Side-chain replacements in a minibinder against Ixodes homeodomain-only protein

The target was homeodomain-only protein from Ixodes, possibly a single domain of it: MSVSAIHASLQPSYRLPMVQGFQEQSLESVFQRNKNPNVSDLIILAAEVGLPVEAVKVWFEHRLARWRQSQGLPANWRMVNQ

The starting design was a helical minibinder of 67 residues: PVPEIAAALRRDPGFLRRYLRQIAIVERRFRESEPGSPAGRVALRSLQNLLRMLALALPKAARDDQQ

A model of the two together, with the target as the first chain:
């Protein structure tokens, strides 16, 4: 069982990484196959695209939130136990 | 620069094994792509980045004395 590292969260523009075309293509391809990569997946993907691990994590959090919006769901993941 | 990942490669044999597996996967992806295709170019770039990081983790003497 994998441990999810990503909770959907819309990010303001200043927190989003600047990504080049190659980097964007690689990140998007992985997202299409695995919307919730685990920590090891993120570290290796960061090495593949040449970005800090934190930048990749922020990119996925934002991208997942955008994907949820396209599905008619609330953008941000929230746990409401009350 | 990117010393964190290089340090992990040196210190953690399990992570190194997983990393080498990813290199093999991406290399295969490149070999199986159409020549000149966008997918092939992305795979090549990923492979180059992975190999560059691995080279940074290698001992300095091993890189220096060949050519």
């Amino acid at each position: 069982m994998s441990v999810s590292a990503i909770h959907a969260s819309l990010q303001p523009s200043y927190r989003l990484p600047m990504v080049q075309g190659f980097q964007e293509q690689s990140l998007e391809s992985v997202f299409q196959r695995n919307k919730n990569p685990n920590v090891s997946d993120l570290i290796i993907l960061a090495a593949e695209v040449g970005l800090p691990v934190e930048a990749v994590k922020v990119w996925f959090e934002h991208r997942l939130a955008r994907w949820r919006q396209s599905q008619g769901l609330p953008a941000n993941w929230r746990m409401v136990n009350q | 620069p990117v010393p964190e990942i290089a340090a992990a490669l040196r210190r953690d044999p399990g992570f190194l094994r997983r990393y080498l597996r990813q290199i093999a996967i991406v290399e295969r992806r490149f070999r199986e792509s159409e020549p000149g295709s966008p997918a092939g170019r992305v795979a090549l770039r990923s492979l180059q980045n992975l190999l560059r990081m691995l080279a940074l983790a290698l001992p300095k003497a091993a890189r220096d004395d060949q050519q």

The site on the target included a greasy helical patch of Ile43, Ile44, Ala46 and Ala47, flanked by the acidic Asp41 and Glu48, with Phe22 on another helix. Every structure and every effect on binding described here was predicted by computation, and none was measured. Each variant was made from the running best, at first the starting design, and compared with it.

The first variant carried Arg45Lys, in the binder's third helix, where the arginine lay against the target's Phe22. Predicted affinity was essentially unchanged, and the replacement was dropped. Lysine lay against the same ring, which suggests that its hydrocarbon stem served as well as arginine's.

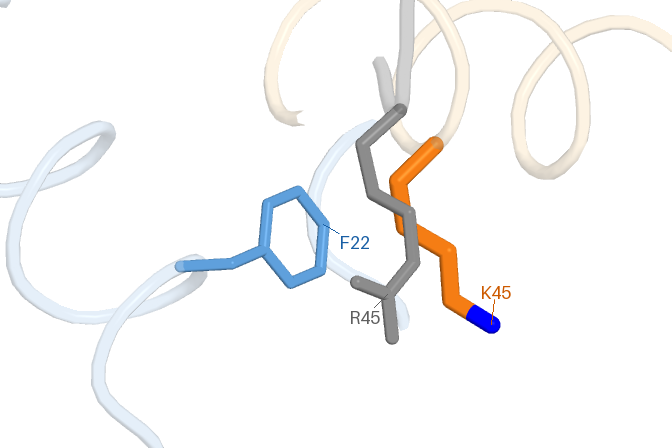
Arg45Lys beside the target's Phe22, with the old side chain gray, the new one orange and target residues blue. The close-ups each come from a single predicted structure, whose polar contacts are dashed; a bond that most other predictions lack is treated as absent in the text.

Next door, Ser46Ala removed the hydroxyl from a binder serine that rested on the target's Glu48. This made no real difference to predicted affinity, so serine stayed. Alanine kept the contact, and the hydroxyl apparently contributed little.

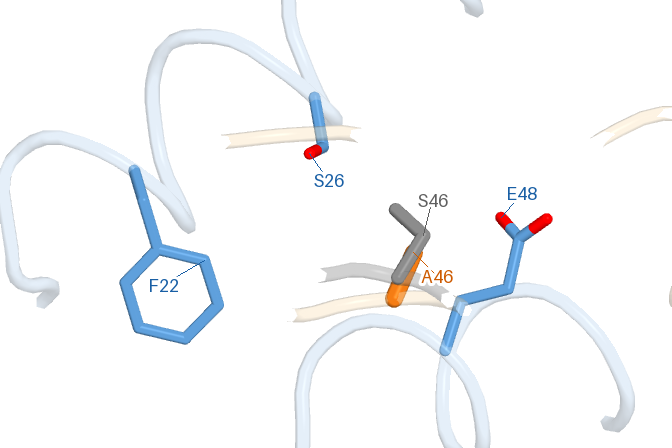
Ser46Ala with the target's Phe22, Ser26 and Glu48.

Arg45Trp and Leu50Asp came together in the third helix. The arginine had touched the target's Phe22, and the leucine its Ala47 and Glu48. Predicted affinity was lower, and neither was kept. The binder shifted: tryptophan left Phe22 and only grazed the target's Gly50, aspartate retained just Ala47, and the binder's Asn49 lost its hydrogen bond to the backbone of Glu48. A carboxylate probably suits this greasy, acidic spot poorly, though the bulky tryptophan may share the blame.

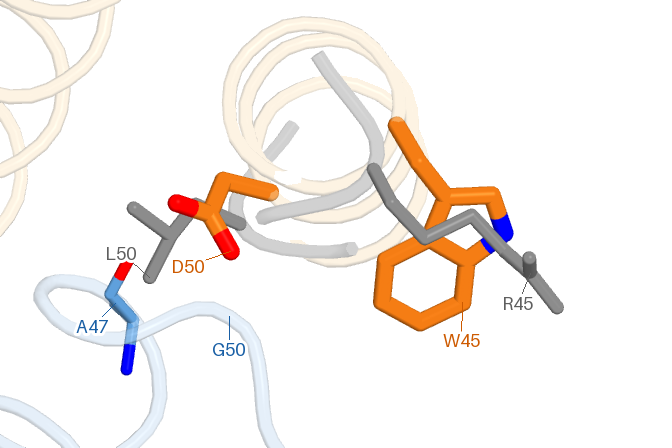
Arg45Trp and Leu50Asp with the target's Ala47 and Gly50, the old binder laid onto the new pose.

In the second helix, Val26Tyr enlarged a binder residue that had scarcely reached the target's Glu48. Predicted affinity was higher, and this variant became the running best. Tyrosine packed against Glu48 and hydrogen-bonded to it. Elsewhere, the binder's Pro1 settled on the target's Ala46 and Ala47, and its Glu4 on Ile43, while its Ile5, Arg18 and Ser46 lost some packing. The gain could have come from the tyrosine's reach or from this resettling.

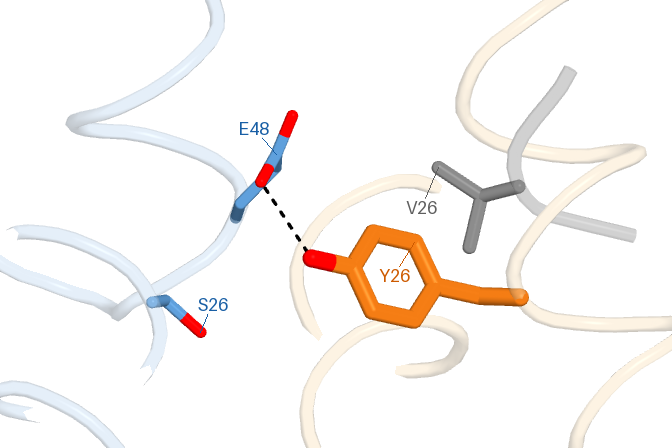
Val26Tyr with the target's Ser26 and Glu48.

Ile5Tyr changed a residue in the binder's first helix that now only brushed the target's Ile43 and Ala47. Predicted affinity fell sharply, and isoleucine was retained. No reliable bound arrangement emerged. Light contact need not mean spare room, and the ring may have crowded the interface or disturbed the binder's own packing.

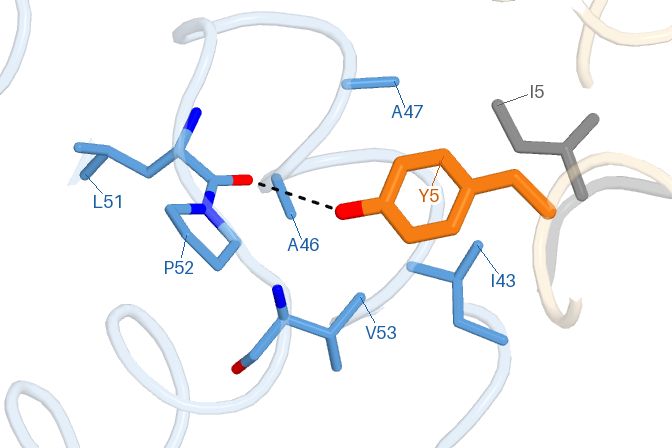
Ile5Tyr near the target's Ile43, Ala46, Ala47, Leu51, Pro52 and Val53.

Phe15Leu was then paired with Arg18Gly in the second helix. The phenylalanine had covered the target's Ser40, Ile43 and Ile44, and the arginine had formed a salt bridge with its Asp41. The pair gave much lower predicted affinity and was discarded. The binder could not be placed with confidence. A smaller hydrophobic surface, a missing charge and a helix loosened by glycine are all plausible causes, and they cannot be separated here.

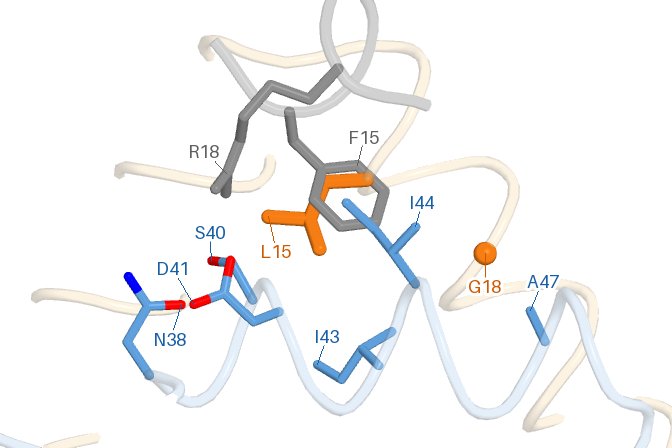
Phe15Leu and Arg18Gly with the target's Asn38, Ser40, Asp41, Ile43, Ile44 and Ala47.

Another variant combined Phe15Tyr, at that same patch, with Tyr26Glu, which replaced the binder's ring bonded to the target's Glu48. Predicted affinity was far lower, and the running best stood. There was no dependable pose to inspect. The added hydroxyl may have been awkward among the target's isoleucines, or the new glutamate may have repelled Glu48, or both.

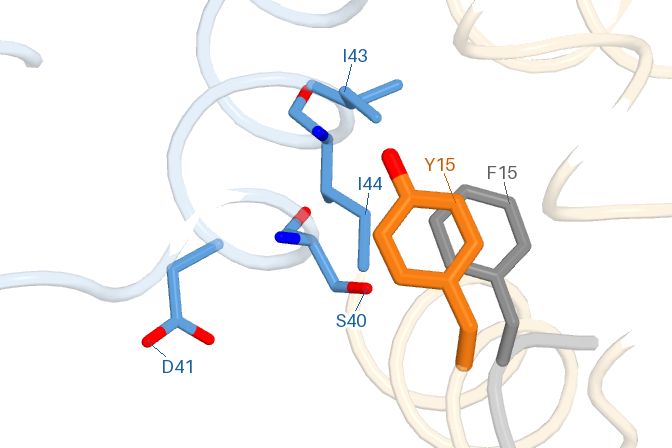
Phe15Tyr with the target's Ser40, Asp41, Ile43 and Ile44, the variant laid onto the earlier design's pose.

Arg11Asn shortened a residue in the binder's first helix that made only glancing contact with the target's Met1. Predicted affinity held about level, and the replacement was not adopted. Asparagine found no lasting partner, so the original contact was probably incidental.

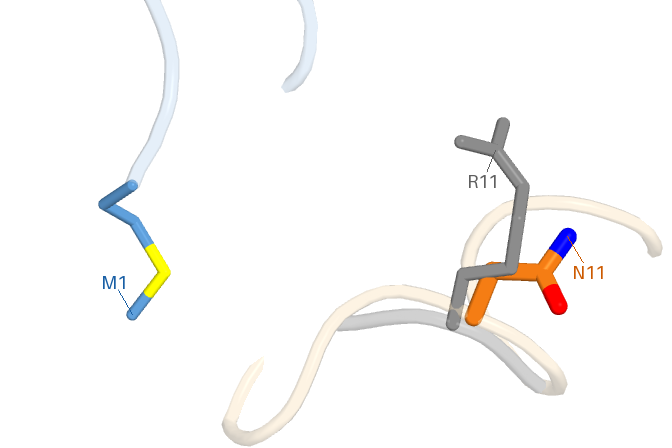
Arg11Asn and the target's Met1.

Ser46Lys returned to the third helix, where the binder's serine was by now hydrogen-bonded to the backbone of the target's Glu48. With lysine, predicted affinity was higher, making this the new running best. The longer side chain hydrogen-bonded to the target's Ser26 instead. Since alanine had made no difference here, the benefit likely came from added reach, perhaps helped by a positive charge near Glu48.

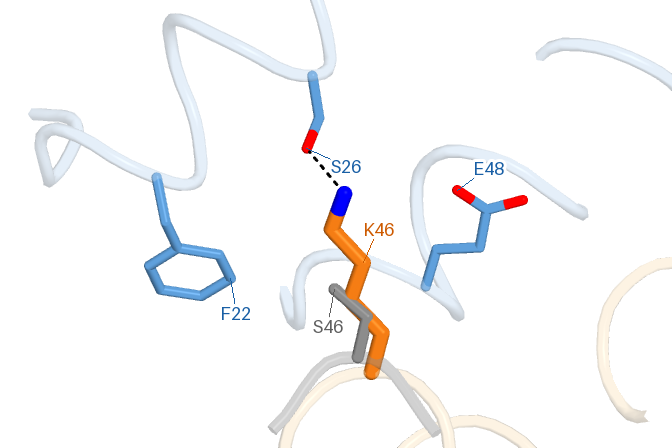
Ser46Lys with the target's Phe22, Ser26 and Glu48.

Near the binder's C-terminus, Gln66Ala trimmed a residue with no persistent target contact. Predicted affinity hardly moved, and glutamine remained. Alanine also stayed clear of the target, as one would expect away from the interface.

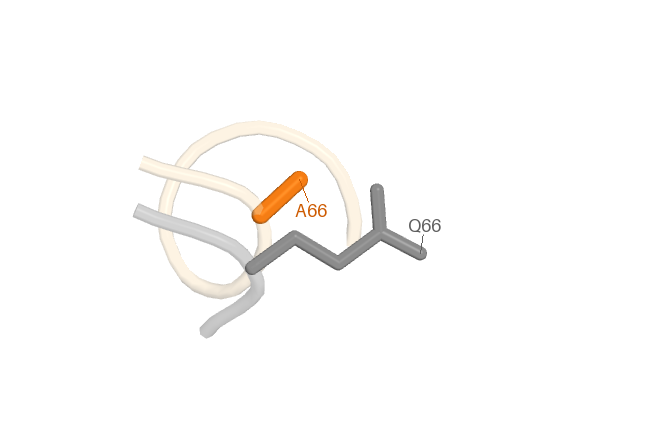
Gln66Ala, with no target residue close enough to be drawn.

At the opposite end, Pro1Leu replaced the binder's first residue, which nestled against the target's Ala46, Ala47 and Val53. The result was much lower predicted affinity, so proline was kept. Leucine still touched the alanines but lost Val53. Proline's compact ring may fit this surface better, although that small change in contacts hardly explains so large a drop.

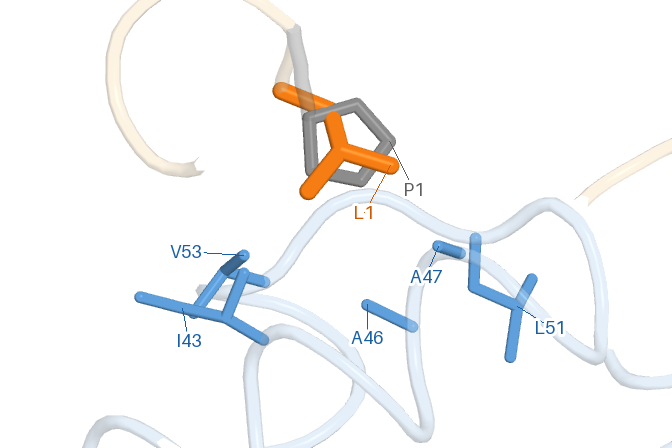
Pro1Leu with the target's Ile43, Ala46, Ala47, Leu51 and Val53.

Tyr19Arg exchanged a ring in the binder's second helix that lay over the target's Ala47. Predicted affinity dropped steeply, and the variant was set aside. The modelled complex had no trustworthy arrangement. Presumably a flexible, charged side chain could not stand in for a broad ring on this nonpolar surface, even with acidic residues nearby.

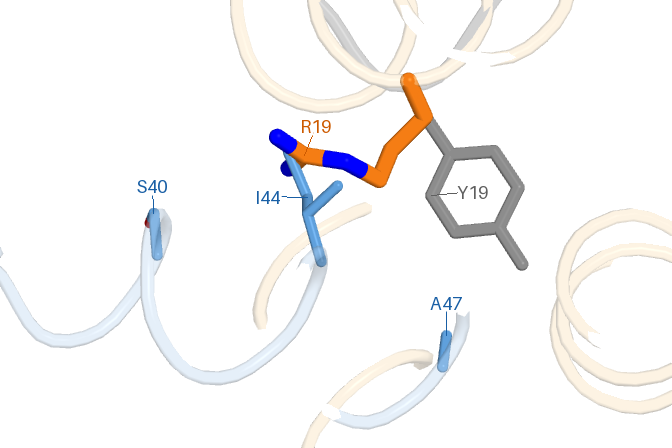
Tyr19Arg with the target's Ser40, Ile44 and Ala47, the variant laid onto the earlier design's pose.

Asn49His altered a residue in the binder's third helix that hydrogen-bonded to the backbone of the target's Glu48. Predicted affinity came out lower, and asparagine stayed. Histidine preserved the bond and added packing on the target's Glu48 and Val49. The contacts do not explain the loss, and they show that touching more of the target is no guarantee of improvement.

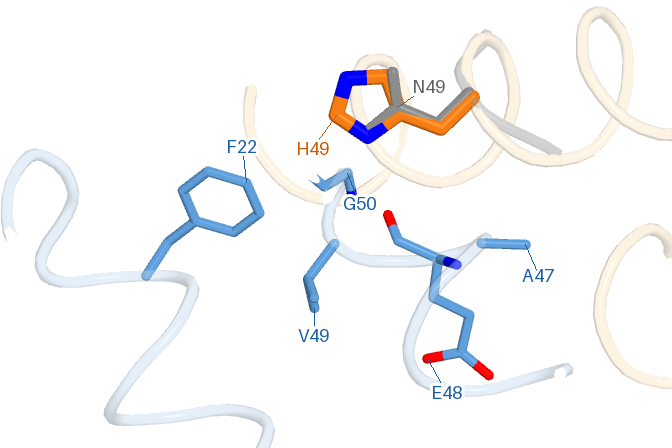
Asn49His with the target's Phe22, Ala47, Glu48, Val49 and Gly50.

Tyr26Val and Pro59Ala were made together. The binder's tyrosine had packed against and hydrogen-bonded to the target's Glu48, while its proline, in the third helix, had no regular target contact. Predicted affinity rose, and both replacements entered the running best. The restored valine only skimmed Glu48, and alanine remained off the target. However, the binder's Tyr19 gained packing on the target's Ile44, and its Gln22 and Lys46 on Glu48.

Removing a proline may have steadied the helix, and Lys46 may have made the once helpful tyrosine dispensable. Neither replacement was tested alone on this design, so the credit belongs to the pair.

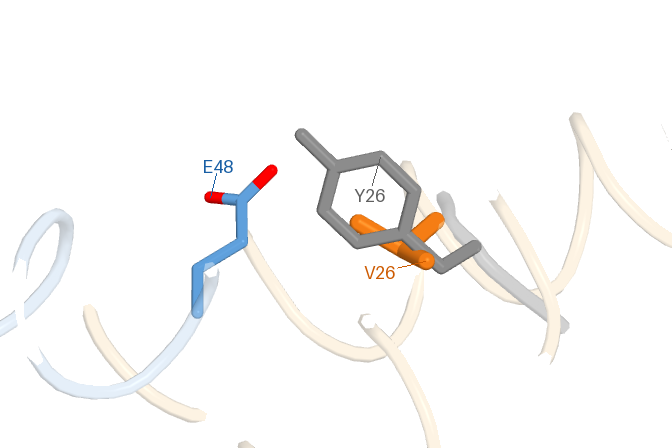
Tyr26Val beside the target's Glu48.

Arg45Thr shortened the binder's arginine, which at this stage hydrogen-bonded to the target's Gln20 as well as touching Phe22. Predicted affinity was much the same, and arginine was retained. Threonine gave up the bond but kept the Phe22 contact. As with lysine earlier, touching the ring seemed sufficient, whatever the charge.

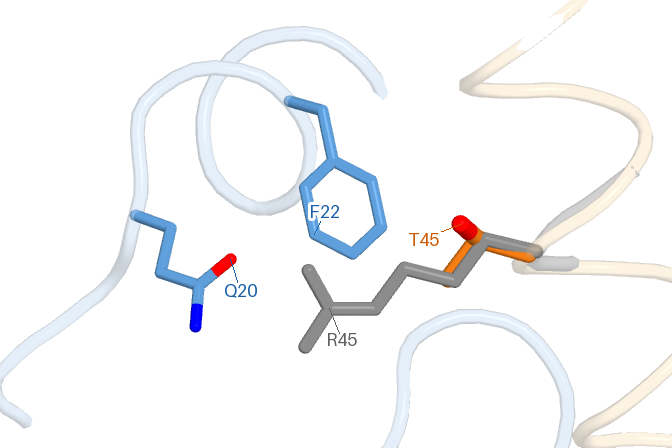
Arg45Thr with the target's Gln20 and Phe22.

Glu4Gln was combined with Val26Gly. The glutamate, in the binder's first helix, rested on the target's Ile43 and Val53, and the valine lay at the fringe of its Glu48. There was no appreciable change in predicted affinity, and neither replacement went forward. Glutamine packed as glutamate had, glycine made no stable contact, and the binder's Lys46 lost a salt bridge it had formed with Glu48. Unless opposing effects cancelled, neither the charge at position 4 nor the side chain at 26 mattered much here.

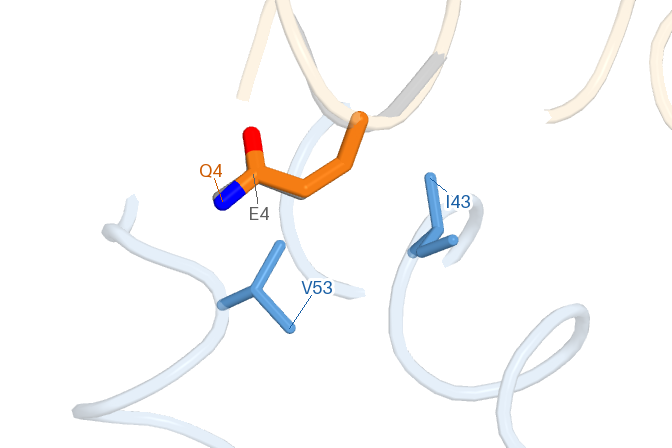
Glu4Gln with the target's Ile43 and Val53.

Asn49Leu put a nonpolar side chain in place of the binder's asparagine, which packed on the target's Glu48 and bonded to its backbone. Predicted affinity stayed about where it was, as did the running best. Leucine lay against the target's Val49 and Gly50 instead, and this packing may have offset the lost bond. Given the histidine result, that bond alone evidently did not decide the outcome.

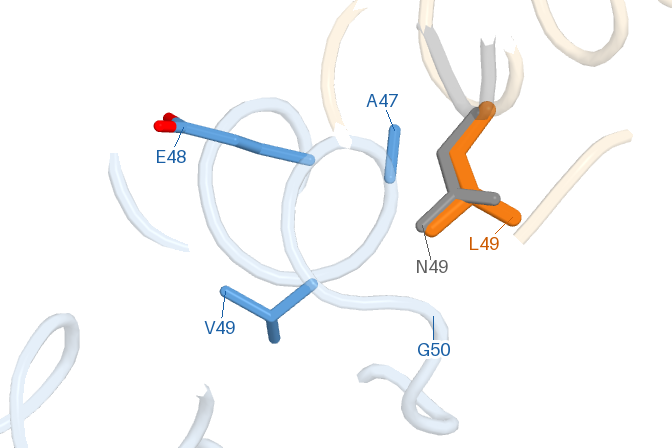
Asn49Leu with the target's Ala47, Glu48, Val49 and Gly50.

In the second helix, Gln22Arg replaced a binder glutamine that lay across the target's Ile44 and Glu48 and hydrogen-bonded to the latter. The two designs were comparable in predicted affinity, so glutamine stayed. Arginine kept the packing and formed a salt bridge with Glu48. The cost of taking water away from the charges may have cancelled their extra attraction.

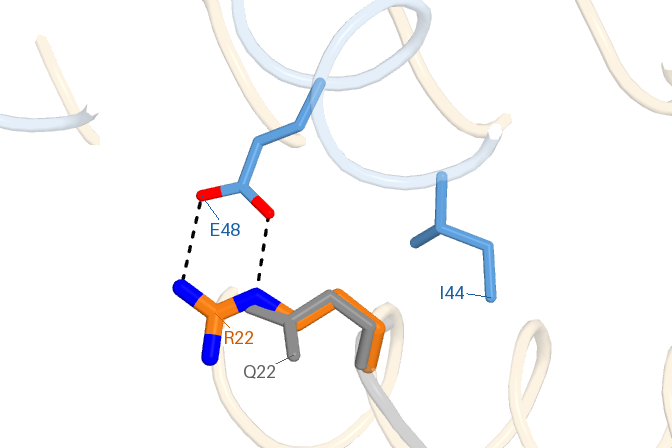
Gln22Arg with the target's Ile44 and Glu48.

Asp12Thr changed a residue in the loop after the binder's first helix that hydrogen-bonded to the target's Ser40. Predicted affinity showed little response, and the replacement was left out. Threonine only just reached Ser40, suggesting that this peripheral bond was worth little.

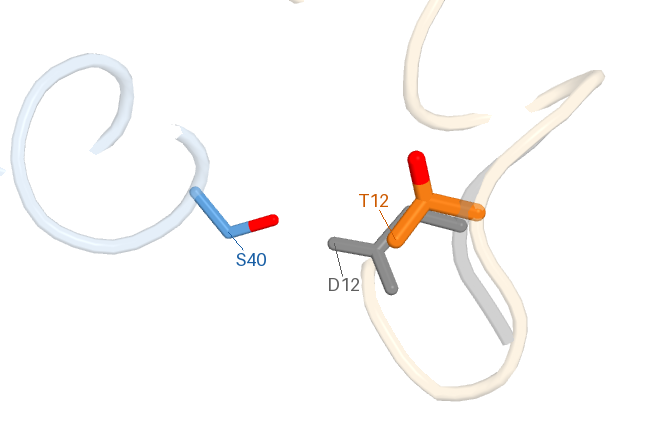
Asp12Thr and the target's Ser40.

The best design overall was the one produced by Tyr26Val and Pro59Ala. With position 26 back at valine, it differed from the start only by Ser46Lys and Pro59Ala, yet its predicted affinity was far higher and its interface was modelled with confidence.

Its sequence was: PVPEIAAALRRDPGFLRRYLRQIAIVERRFRESEPGSPAGRVALRKLQNLLRMLALALAKAARDDQQ

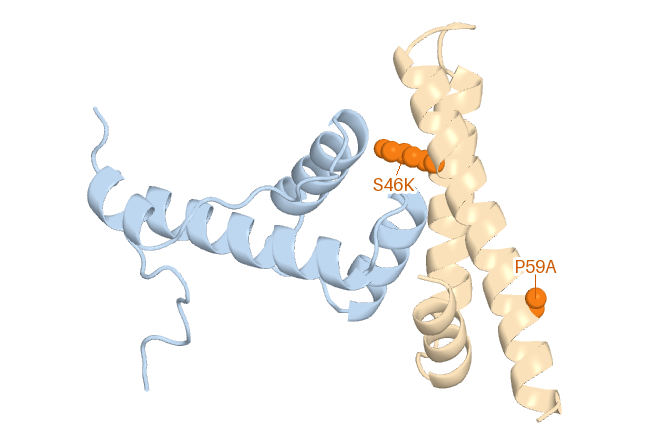
The whole final complex, with the target pale blue, the binder pale orange and the side chains that differ from the start as orange spheres.

So what does this target want from a binder? The predictions favored close nonpolar cover over its Ile43, Ile44, Ala46, Ala47 and Val53, supplied by the binder's compact Pro1, aromatic Phe15 and Tyr19, and aliphatic Leu50 and Met53. The evidence was most direct for Pro1 and Tyr19, since Phe15 and Leu50 were changed only in pairs and Met53 was never varied. Around the target's Glu48, the predictions favored glutamine or arginine at binder position 22, asparagine or leucine at 49, and a lysine at 46 that also reached the target's Ser26. Against the target's Phe22, arginine, lysine and threonine all served at binder position 45. Alanine at 59 was favored together with valine at 26.

The predictions argued against leucine at binder position 1, tyrosine at 5, arginine at 19 and histidine at 49. With less certainty, because the evidence came from pairs, they also argued against disturbing the binder's Phe15 or Arg18, putting tryptophan at 45, or bringing an acidic side chain toward the target's Glu48 from position 26 or 50.